Side-chain substitutions in a nanobody against a DUF4258 protein

The target is a DUF4258 domain-containing protein from Xanthobacter autotrophicus.

Target sequence: MTKGPVRLSRHAEVAAREREIERDWIERGIVAPDWEAADDGDPSLRRVYVAVPERGGRILRVVYREDELGVFVVTVFLDRGARRP

Starting nanobody, numbered sequentially along the chain: QVQLVESGGGLVQAGDSLRVSCAGSGFTFDDYAMGWFRQAPGKEREFVASIYDDGTSFYADSVRGRFTISRDNAESMMYLQMNSLKPEDTAVYYCAAGLFDPSGDGYDDKVAYWGQGTQVTVSS

Structure prediction before any mutation:
């Protein structure tokens, strides 16, 4: 089941540009994450993690919510070298 | 010349409320996550709350339910409403701007700009 079009917040766009995170990696994390973090008290938010082979297996975290238009990405992060166990 | 200037700190009694403010200048306010950190004497600086451009907010467990973060992007202002204050809330409160996630997952992120801090003292 598709999640709809992916849109980025201003913070997420700046973060992706500054860290050279590709849109395709973000979408990959949303569709097929390697794992998802526990809820942080906001049930509307999803926190997903995906390894990025293009960056040596570094882990990308995507924080997003779903709405009637699709997926809204609040922010993205790329780890310093942590790897999935 | 990025500047973050905090205000509104002071001395209050346990159970009181206080609002601290942060004024940002010299950068595009909307592009950054904004946050509050605090440092008590002899302790490491710790995360308090953060807020993203869309209003999505995160809180440390120690303040959840008592503190409310907000921002006014048009005025380049951020606020922290602190209710039900406790003596352990005593600290210097720092405004921060960055591409950071204070969830503590060890990600390659950092605060880009820090304010000077404002003292909050809660007496019992």
């Amino acid at each position: 089941m598709t999640k709809g079009p992916v849109r980025l917040s201003r913070h997420a766009e700046v973060a992706a540009r500054e860290r050279e995170i590709e849109r395709d990696w973000i979408e990959r994390g949303i569709v097929a994450p390697d794992w998802e973090a526990a809820d942080d008290g906001d049930p509307s938010l999803r926190r997903v993690y995906v390894a990025v082979p293009e960056r040596g297996g570094r882990i990308l975290r995507v924080v997003y919510r779903e709405d009637e238009l699709g997926v809204f990405v609040v922010t993205v992060f790329l780890d310093r070298g942590a790897r999935r166990p | 010349q990025v500047q973050l200037v905090e205000s509104g700190g002071g001395l209050v009694q346990a159970g009181d409320s206080l609002r601290v403010s942060c004024a940002g200048s010299g950068f595009t306010f909307d592009d950054y996550a904004m946050g509050w950190f605090r440092q008590a004497p002899g302790k490491e600086r710790e995360f308090v709350a953060s807020i993203y451009d869309d209003g999505t907010s995160f809180y440390a467990d120690s303040v959840r339910g008592r503190f409310t973060i907000s921002r006014d992007n048009a005025e380049s202002m951020m606020y922290l409403q602190m209710n039900s204050l406790k003596p352990e809330d005593t600290a210097v409160y720092y405004c921060a701007a960055g591409l950071f996630d204070p969830s503590g997952d060890g990600y390659d992120d950092k605060v880009a700009y820090w304010g000077q801090g404002t003292q909050v003292t809660v007496s019992s």

All structures and binding outcomes here come from computed predictions, not from measurements.

The first candidate, Y52W/Y107I, is inferior by the score to the starting nanobody, which remains the parent sequence. In the parent, CDR2 residue Y52 rests against target H11, V74 and T75, and CDR3 residue Y107 against target F77 and D79. The candidate cannot be placed reliably on the target. Tryptophan may crowd the first site, or isoleucine may cover too little of the second.

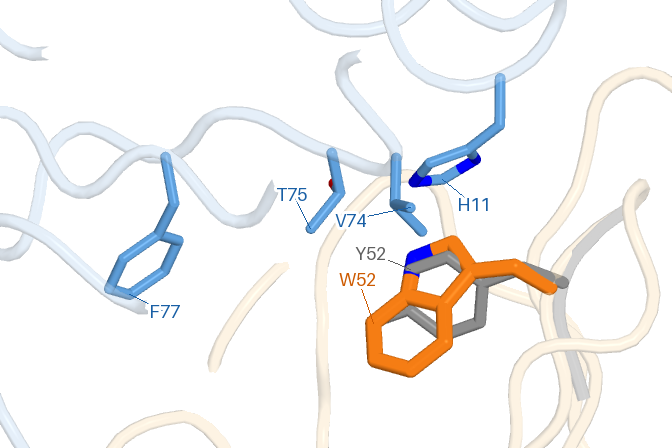
Y52W beside target H11, V74, T75 and F77, with the old side chain gray, the new one orange and target residues blue. Throughout, dashed lines are the polar contacts of just the one model drawn; the discussion ignores those that don't recur across predictions.

With D101E/K110R, both in CDR3, predicted affinity is about the same, and neither substitution is kept. The longer glutamate preserves the salt bridge from binder position 101 to target R61 and also reaches target F77. Binder position 110 has no consistent contact as either lysine or arginine, so the interface changes little.

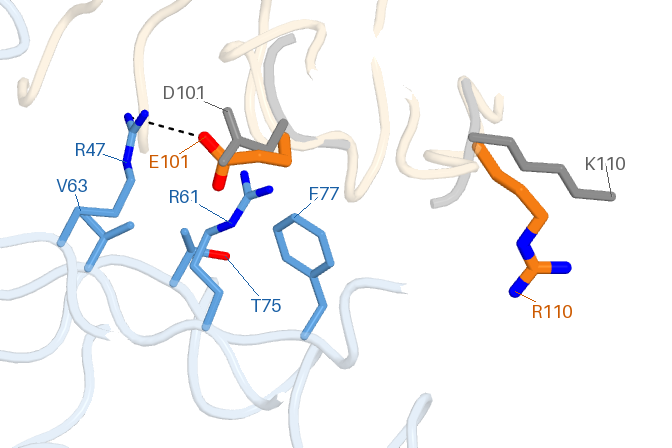
D101E and K110R, shown with target R47, R61, T75 and F77.

D31N/Y52N/D101K/Y107R comes out far behind in the prediction. No dependable binding mode emerges. The candidate removes two aromatic rings and the acids that pair with target R10 and R61, the first of them in CDR1. It also adds two positive charges, which probably suit this arginine-rich surface poorly.

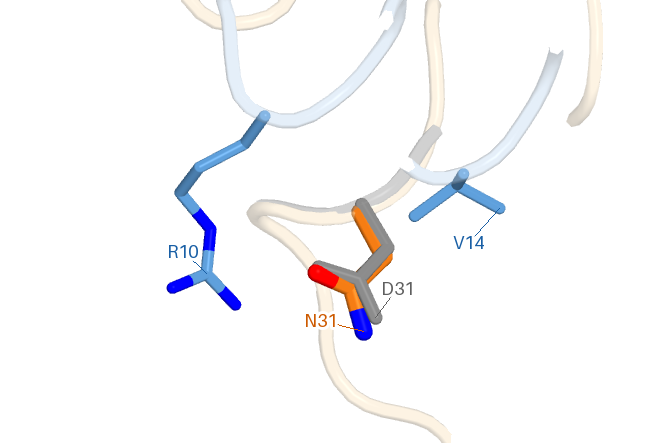
D31N near target R10 and V14, with the variant laid onto the earlier design's pose.

Y52T/D53G/D101P/Y107W is predicted to impair binding severely, and its position on the target is uncertain. In the parent, binder D53 hydrogen-bonds to the backbone of target R10 and H11. Glycine has no side chain for that job, threonine is much smaller than tyrosine, and proline cannot form a salt bridge with target R61. Any of these losses could contribute.

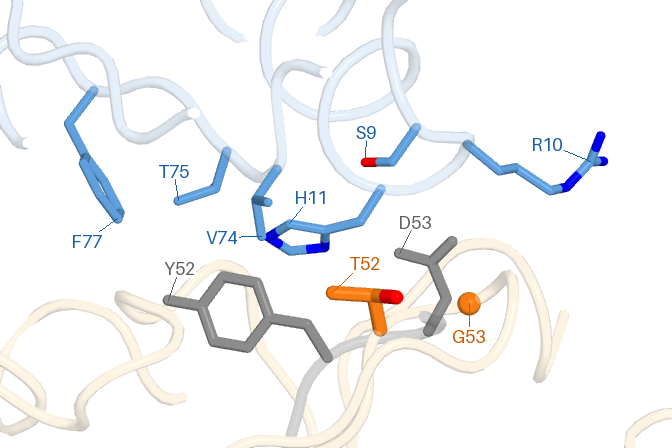
Y52T and D53G beside target R10, H11, V74 and T75.

Predicted affinity is lower for Y52I/D54V/D101V/S103K, whose complex is also unresolved. Besides replacing the tyrosine ring, it alters binder D54, which lies against target F72. In CDR3, D101 and S103 both make polar contacts with target R61, so exchanging them for valine and lysine plausibly turns attraction into repulsion.

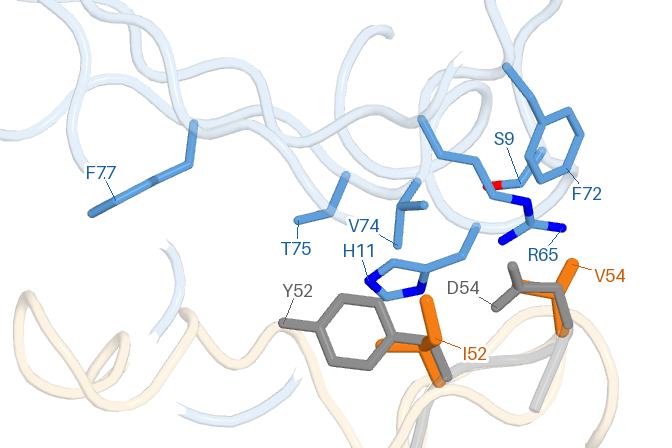
Y52I and D54V among target H11, R65, F72 and V74.

D54M/T56F/F100I/D108E is inferior by the score, with no trustworthy placement. In the parent, binder T56 sits against target L45 and V74 while hydrogen-bonding to target R65. Phenylalanine is bulkier and lacks the hydroxyl, making it one suspect. However, the candidate also changes residues that meet target F72, R80 and, marginally, H11, so the cause stays open.

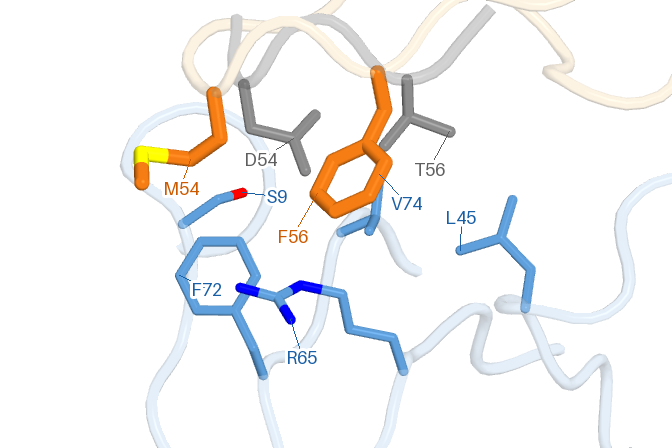
T56F and D54M near target L45, R65, F72 and V74.

Y107W/D109G comes out level in the prediction and is not adopted. Binder Y107 had touched target F77 and D79, while D109 had touched F77 and formed a salt bridge with target R19. Neither replacement keeps a lasting contact. This end of CDR3 therefore seems to contribute less than its contacts suggest.

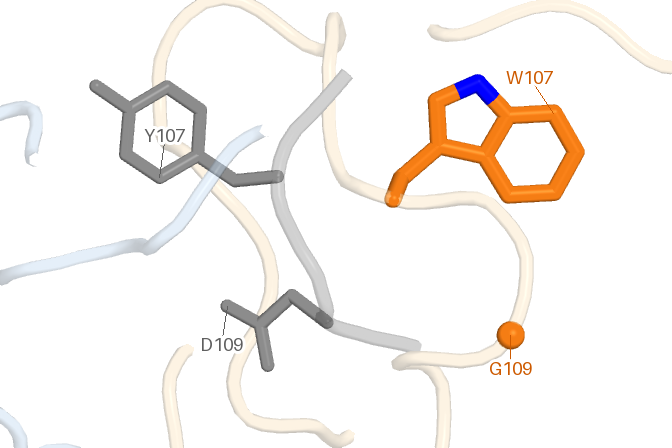
Y107W and D109G, with the old binder laid onto the new pose and no target residue near enough to draw.

D101N/D108E is predicted to leave binding essentially unchanged, so the parent stays. Asparagine replaces the salt bridge to target R61 with a hydrogen bond and adds contact with target F77. Binder E108 loses the aspartate's pairing with target R80. Neither salt bridge appears essential here, perhaps because water competes well for exposed charges.

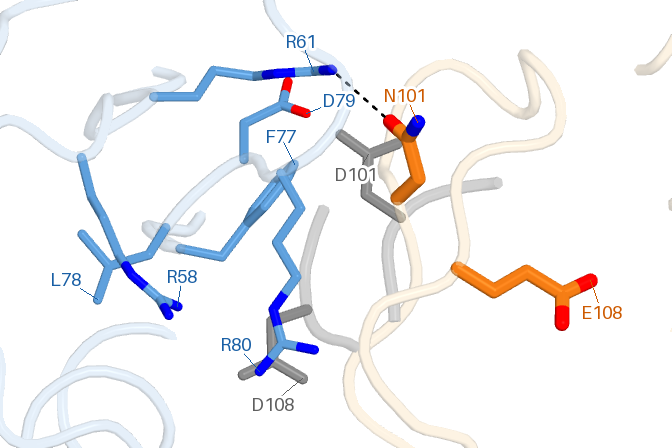
D101N and D108E with target R61, F77 and R80.

S103E/D109K is on a par with the parent by the score and is set aside. Where binder S103 hydrogen-bonded to target R61, glutamate forms salt bridges with both R61 and R47. Meanwhile, binder K109 gives up the contacts with target R19 and F77. A gain and a loss may cancel, or both effects may be small.

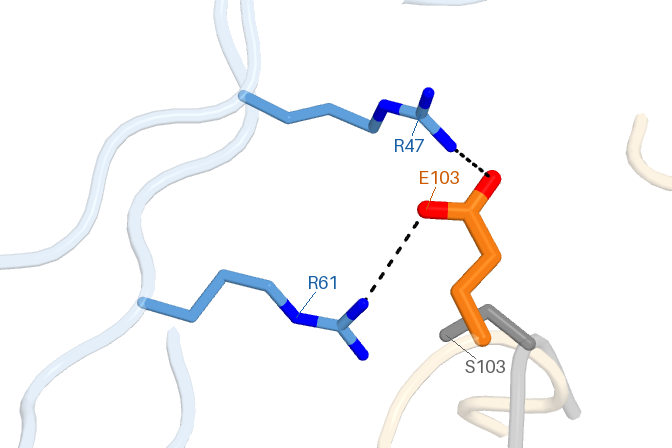
S103E next to target R47 and R61.

For Y52I/T56K/D101E/D105E, predicted affinity is much lower, and the nanobody finds no convincing orientation. D101E has already been tolerated, and binder D105 only grazes target Y49. Suspicion thus falls on CDR2, which loses its tyrosine and gains a lysine where threonine hydrogen-bonded to the positively charged target R65.

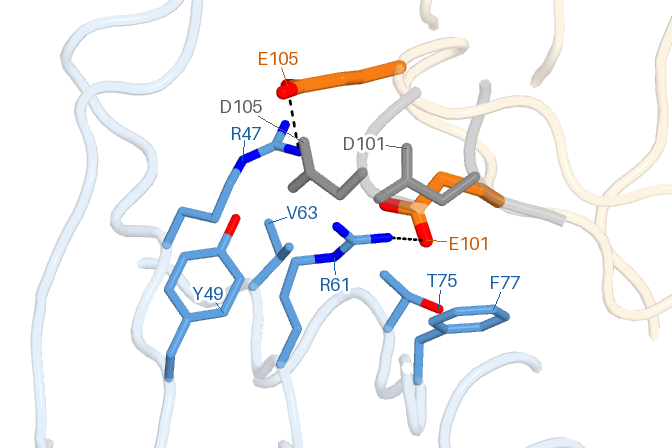
D101E and D105E near target R47, Y49, R61 and F77.

D31P/D101E comes out ahead in the prediction and becomes the parent sequence. Proline gives up the salt bridge to target R10, but stays against target V14 and gains a backbone hydrogen bond to target H11. Binder E101 switches from target R61 to a salt bridge with R19, hydrogen-bonds to H11 and T75, and lies against F77. Elsewhere, binder D53 and L99 lose their packing with target R10 and H11, respectively. Since D101E brought no gain alongside K110R, proline may help by stiffening CDR1 in a way that lets the glutamate settle differently, although neither substitution is tested alone.

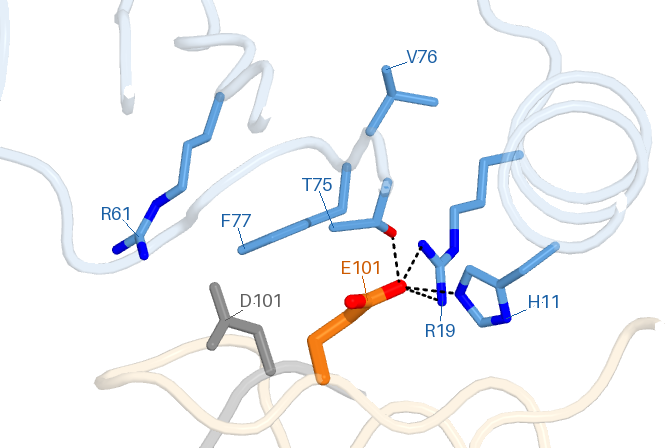
D101E among target H11, R19, R61, T75 and F77.

Against this new parent, D30S/F58K is predicted to impair binding. Binder S30 offers target R10 a hydrogen bond in place of a salt bridge. Binder K58 loses the phenylalanine's contact with target L45 and brings its positive charge near target R47. The nanobody shifts: its L99 regains target H11, but its E101 pairs with R47 and loses its bonds to H11 and R19. Unrelieved repulsion at position 58 may drive this movement.

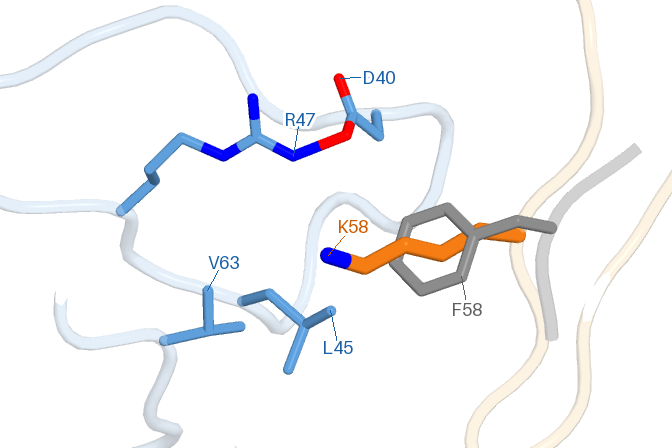
F58K beside target D40, L45 and R47.

Y52Q/D54L is far inferior by the score and yields no credible complex. Glutamine cannot reproduce the flat ring that lies against target H11, V74 and T75. Leucine removes a salt bridge that binder D54 makes with target R65 in this parent. Either could unsettle CDR2.

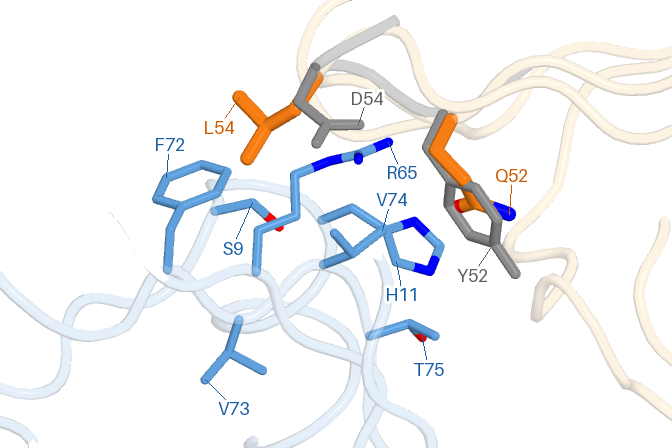
Y52Q and D54L near target H11, R65, F72 and V74, with the variant laid onto the earlier design's pose.

D30A/P31G comes out behind in the prediction. Both smaller residues merely brush the target, losing the salt bridge to its R10, the hydrogen bond to its H11 and the close fit against its V14. Glycine also frees a backbone that proline restrained, which may make CDR1 costlier to hold in place.

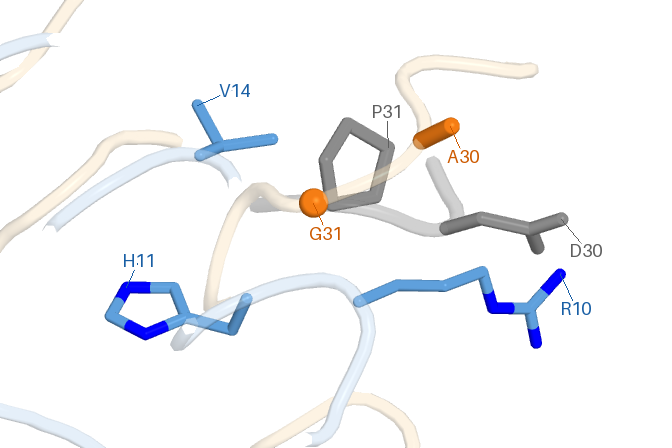
P31G and D30A facing target R10, H11 and V14.

Predicted affinity is much higher for D30S/S57K/F58K/S103D, and all four substitutions enter the parent sequence. Binder S103 had only skimmed target R61 and F77, whereas D103 forms salt bridges with R47 and R61, plus a backbone hydrogen bond to R61. Binder K58 pairs with target D39, S30 hydrogen-bonds to target R10, and K57 has no regular partner. The unchanged binder D105 gains backbone hydrogen bonds with target D79 and R80 and a salt bridge with R80.

D30S/F58K fared poorly by itself, so the difference lies in adding S57K/S103D. The contacts point toward D103. Binder K58 is still near target R47, and D103 is near target D39, but together the four residues may form a network of alternating charges that outweighs both repulsions.

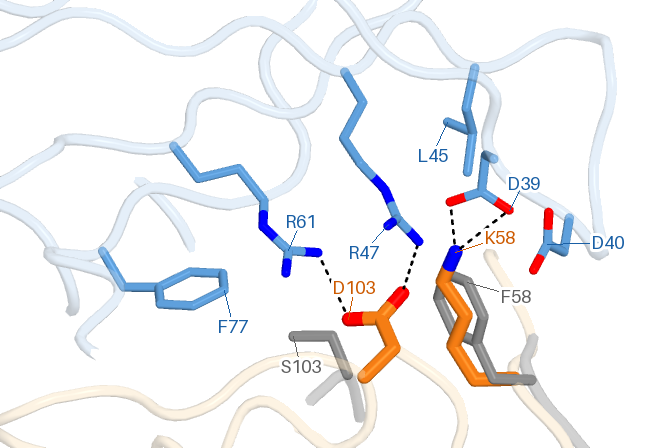
S103D and F58K with target D39, L45, R47 and R61.

T56I/D108L is predicted to impair binding sharply relative to the updated parent. Isoleucine keeps the contacts with target L45 and V74 but cannot hydrogen-bond to target R65. Binder position 108 loses only a faint contact with target R19. Further away, binder D105 loses its backbone bonds to target D79 and R80, and D53 its packing against target H11. The missing hydroxyl is a plausible cause, though the lost negative charge may also matter.

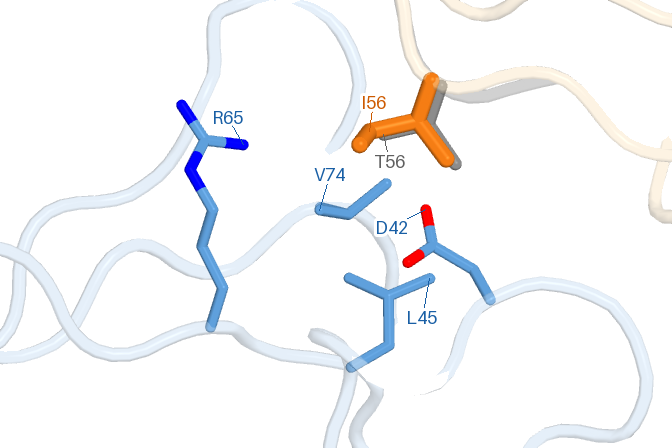
T56I beside target L45, R65 and V74.

D54M/D103Q falls far behind in the prediction. Methionine touches target F72 and V74 as the aspartate did, but glutamine loses the salt bridges to target R47 and R61. Binder D53 also loses its hydrogen bond to the backbone of target R10, and E101 its hydrogen bond to H11 and its packing against R19. This fits the idea that D103 anchors the charge network, although both substitutions remove an acid.

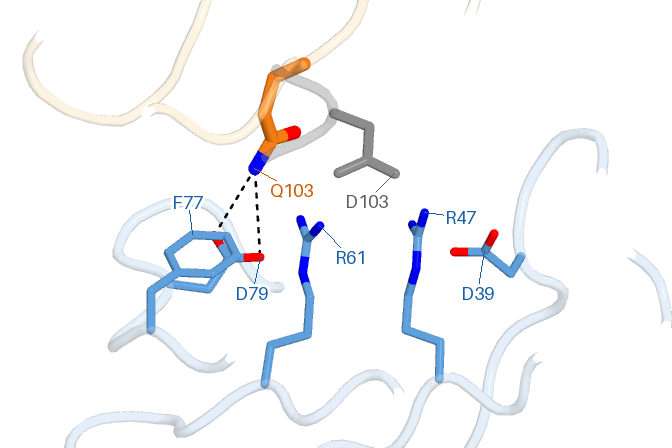
D103Q near target D39, R47, R61 and F77.

P31N/Y52F/L99E/G104D is much inferior by the score, and its binding mode is unclear. It removes the CDR1 proline and the tyrosine's hydroxyl, and adds a side chain at binder G104, which lies close to target R61, F77 and D79. Binder L99 had rested against target V14 and E18, so a glutamate there could be repelled by E18. These effects cannot be separated.

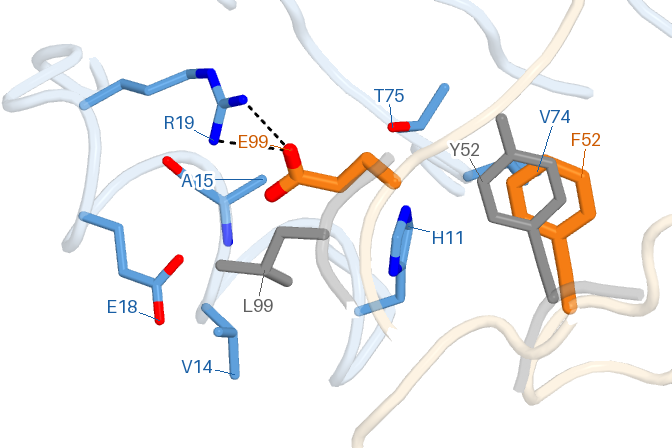
L99E and Y52F with target H11, V14, E18, V74 and T75.

The best design overall carries D30S/D31P/S57K/F58K/D101E/S103D. Its predicted affinity is far higher than that of the starting nanobody, and its interface is modelled with confidence.

Final sequence: QVQLVESGGGLVQAGDSLRVSCAGSGFTFSPYAMGWFRQAPGKEREFVASIYDDGTKKYADSVRGRFTISRDNAESMMYLQMNSLKPEDTAVYYCAAGLFEPDGDGYDDKVAYWGQGTQVTVSS

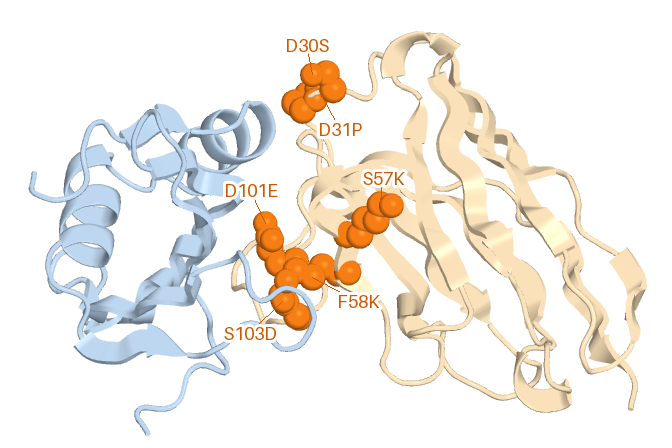
The whole final complex, with the target pale blue, the binder pale orange and side chains that differ from the start as orange spheres.

Against this target, the predictions favor well-placed acids around a few close-fitting uncharged residues. In CDR3, they favor glutamate at 101 for target R19, H11 and T75, and aspartate at 103 for target R47 and R61. Binder L99 covers target V14 and E18, while D105 and Y107 engage the stretch from target L78 to R80. In CDR1, the preferred residues are proline at 31, against target H11 and V14, and a polar side chain at 30 for target R10.

In CDR2, the predictions favor keeping Y52 against target H11, V74 and T75, D53 for the backbone of target R10 and H11, D54 beside target F72, and the small hydroxyl-bearing T56 for target R65. Every candidate that replaces Y52 loses a reliable placement, though each has other substitutions too. Lysine at 58, facing target D39, is favored only in the company of K57 and D103.

The predictions argue against placing positive charges by the target's arginines without an acidic partner, exchanging the polar CDR2 residues for hydrophobic ones, and trimming both CDR1 contact residues to alanine and glycine. Binder positions 107 to 110 appear more tolerant, at least in the starting design.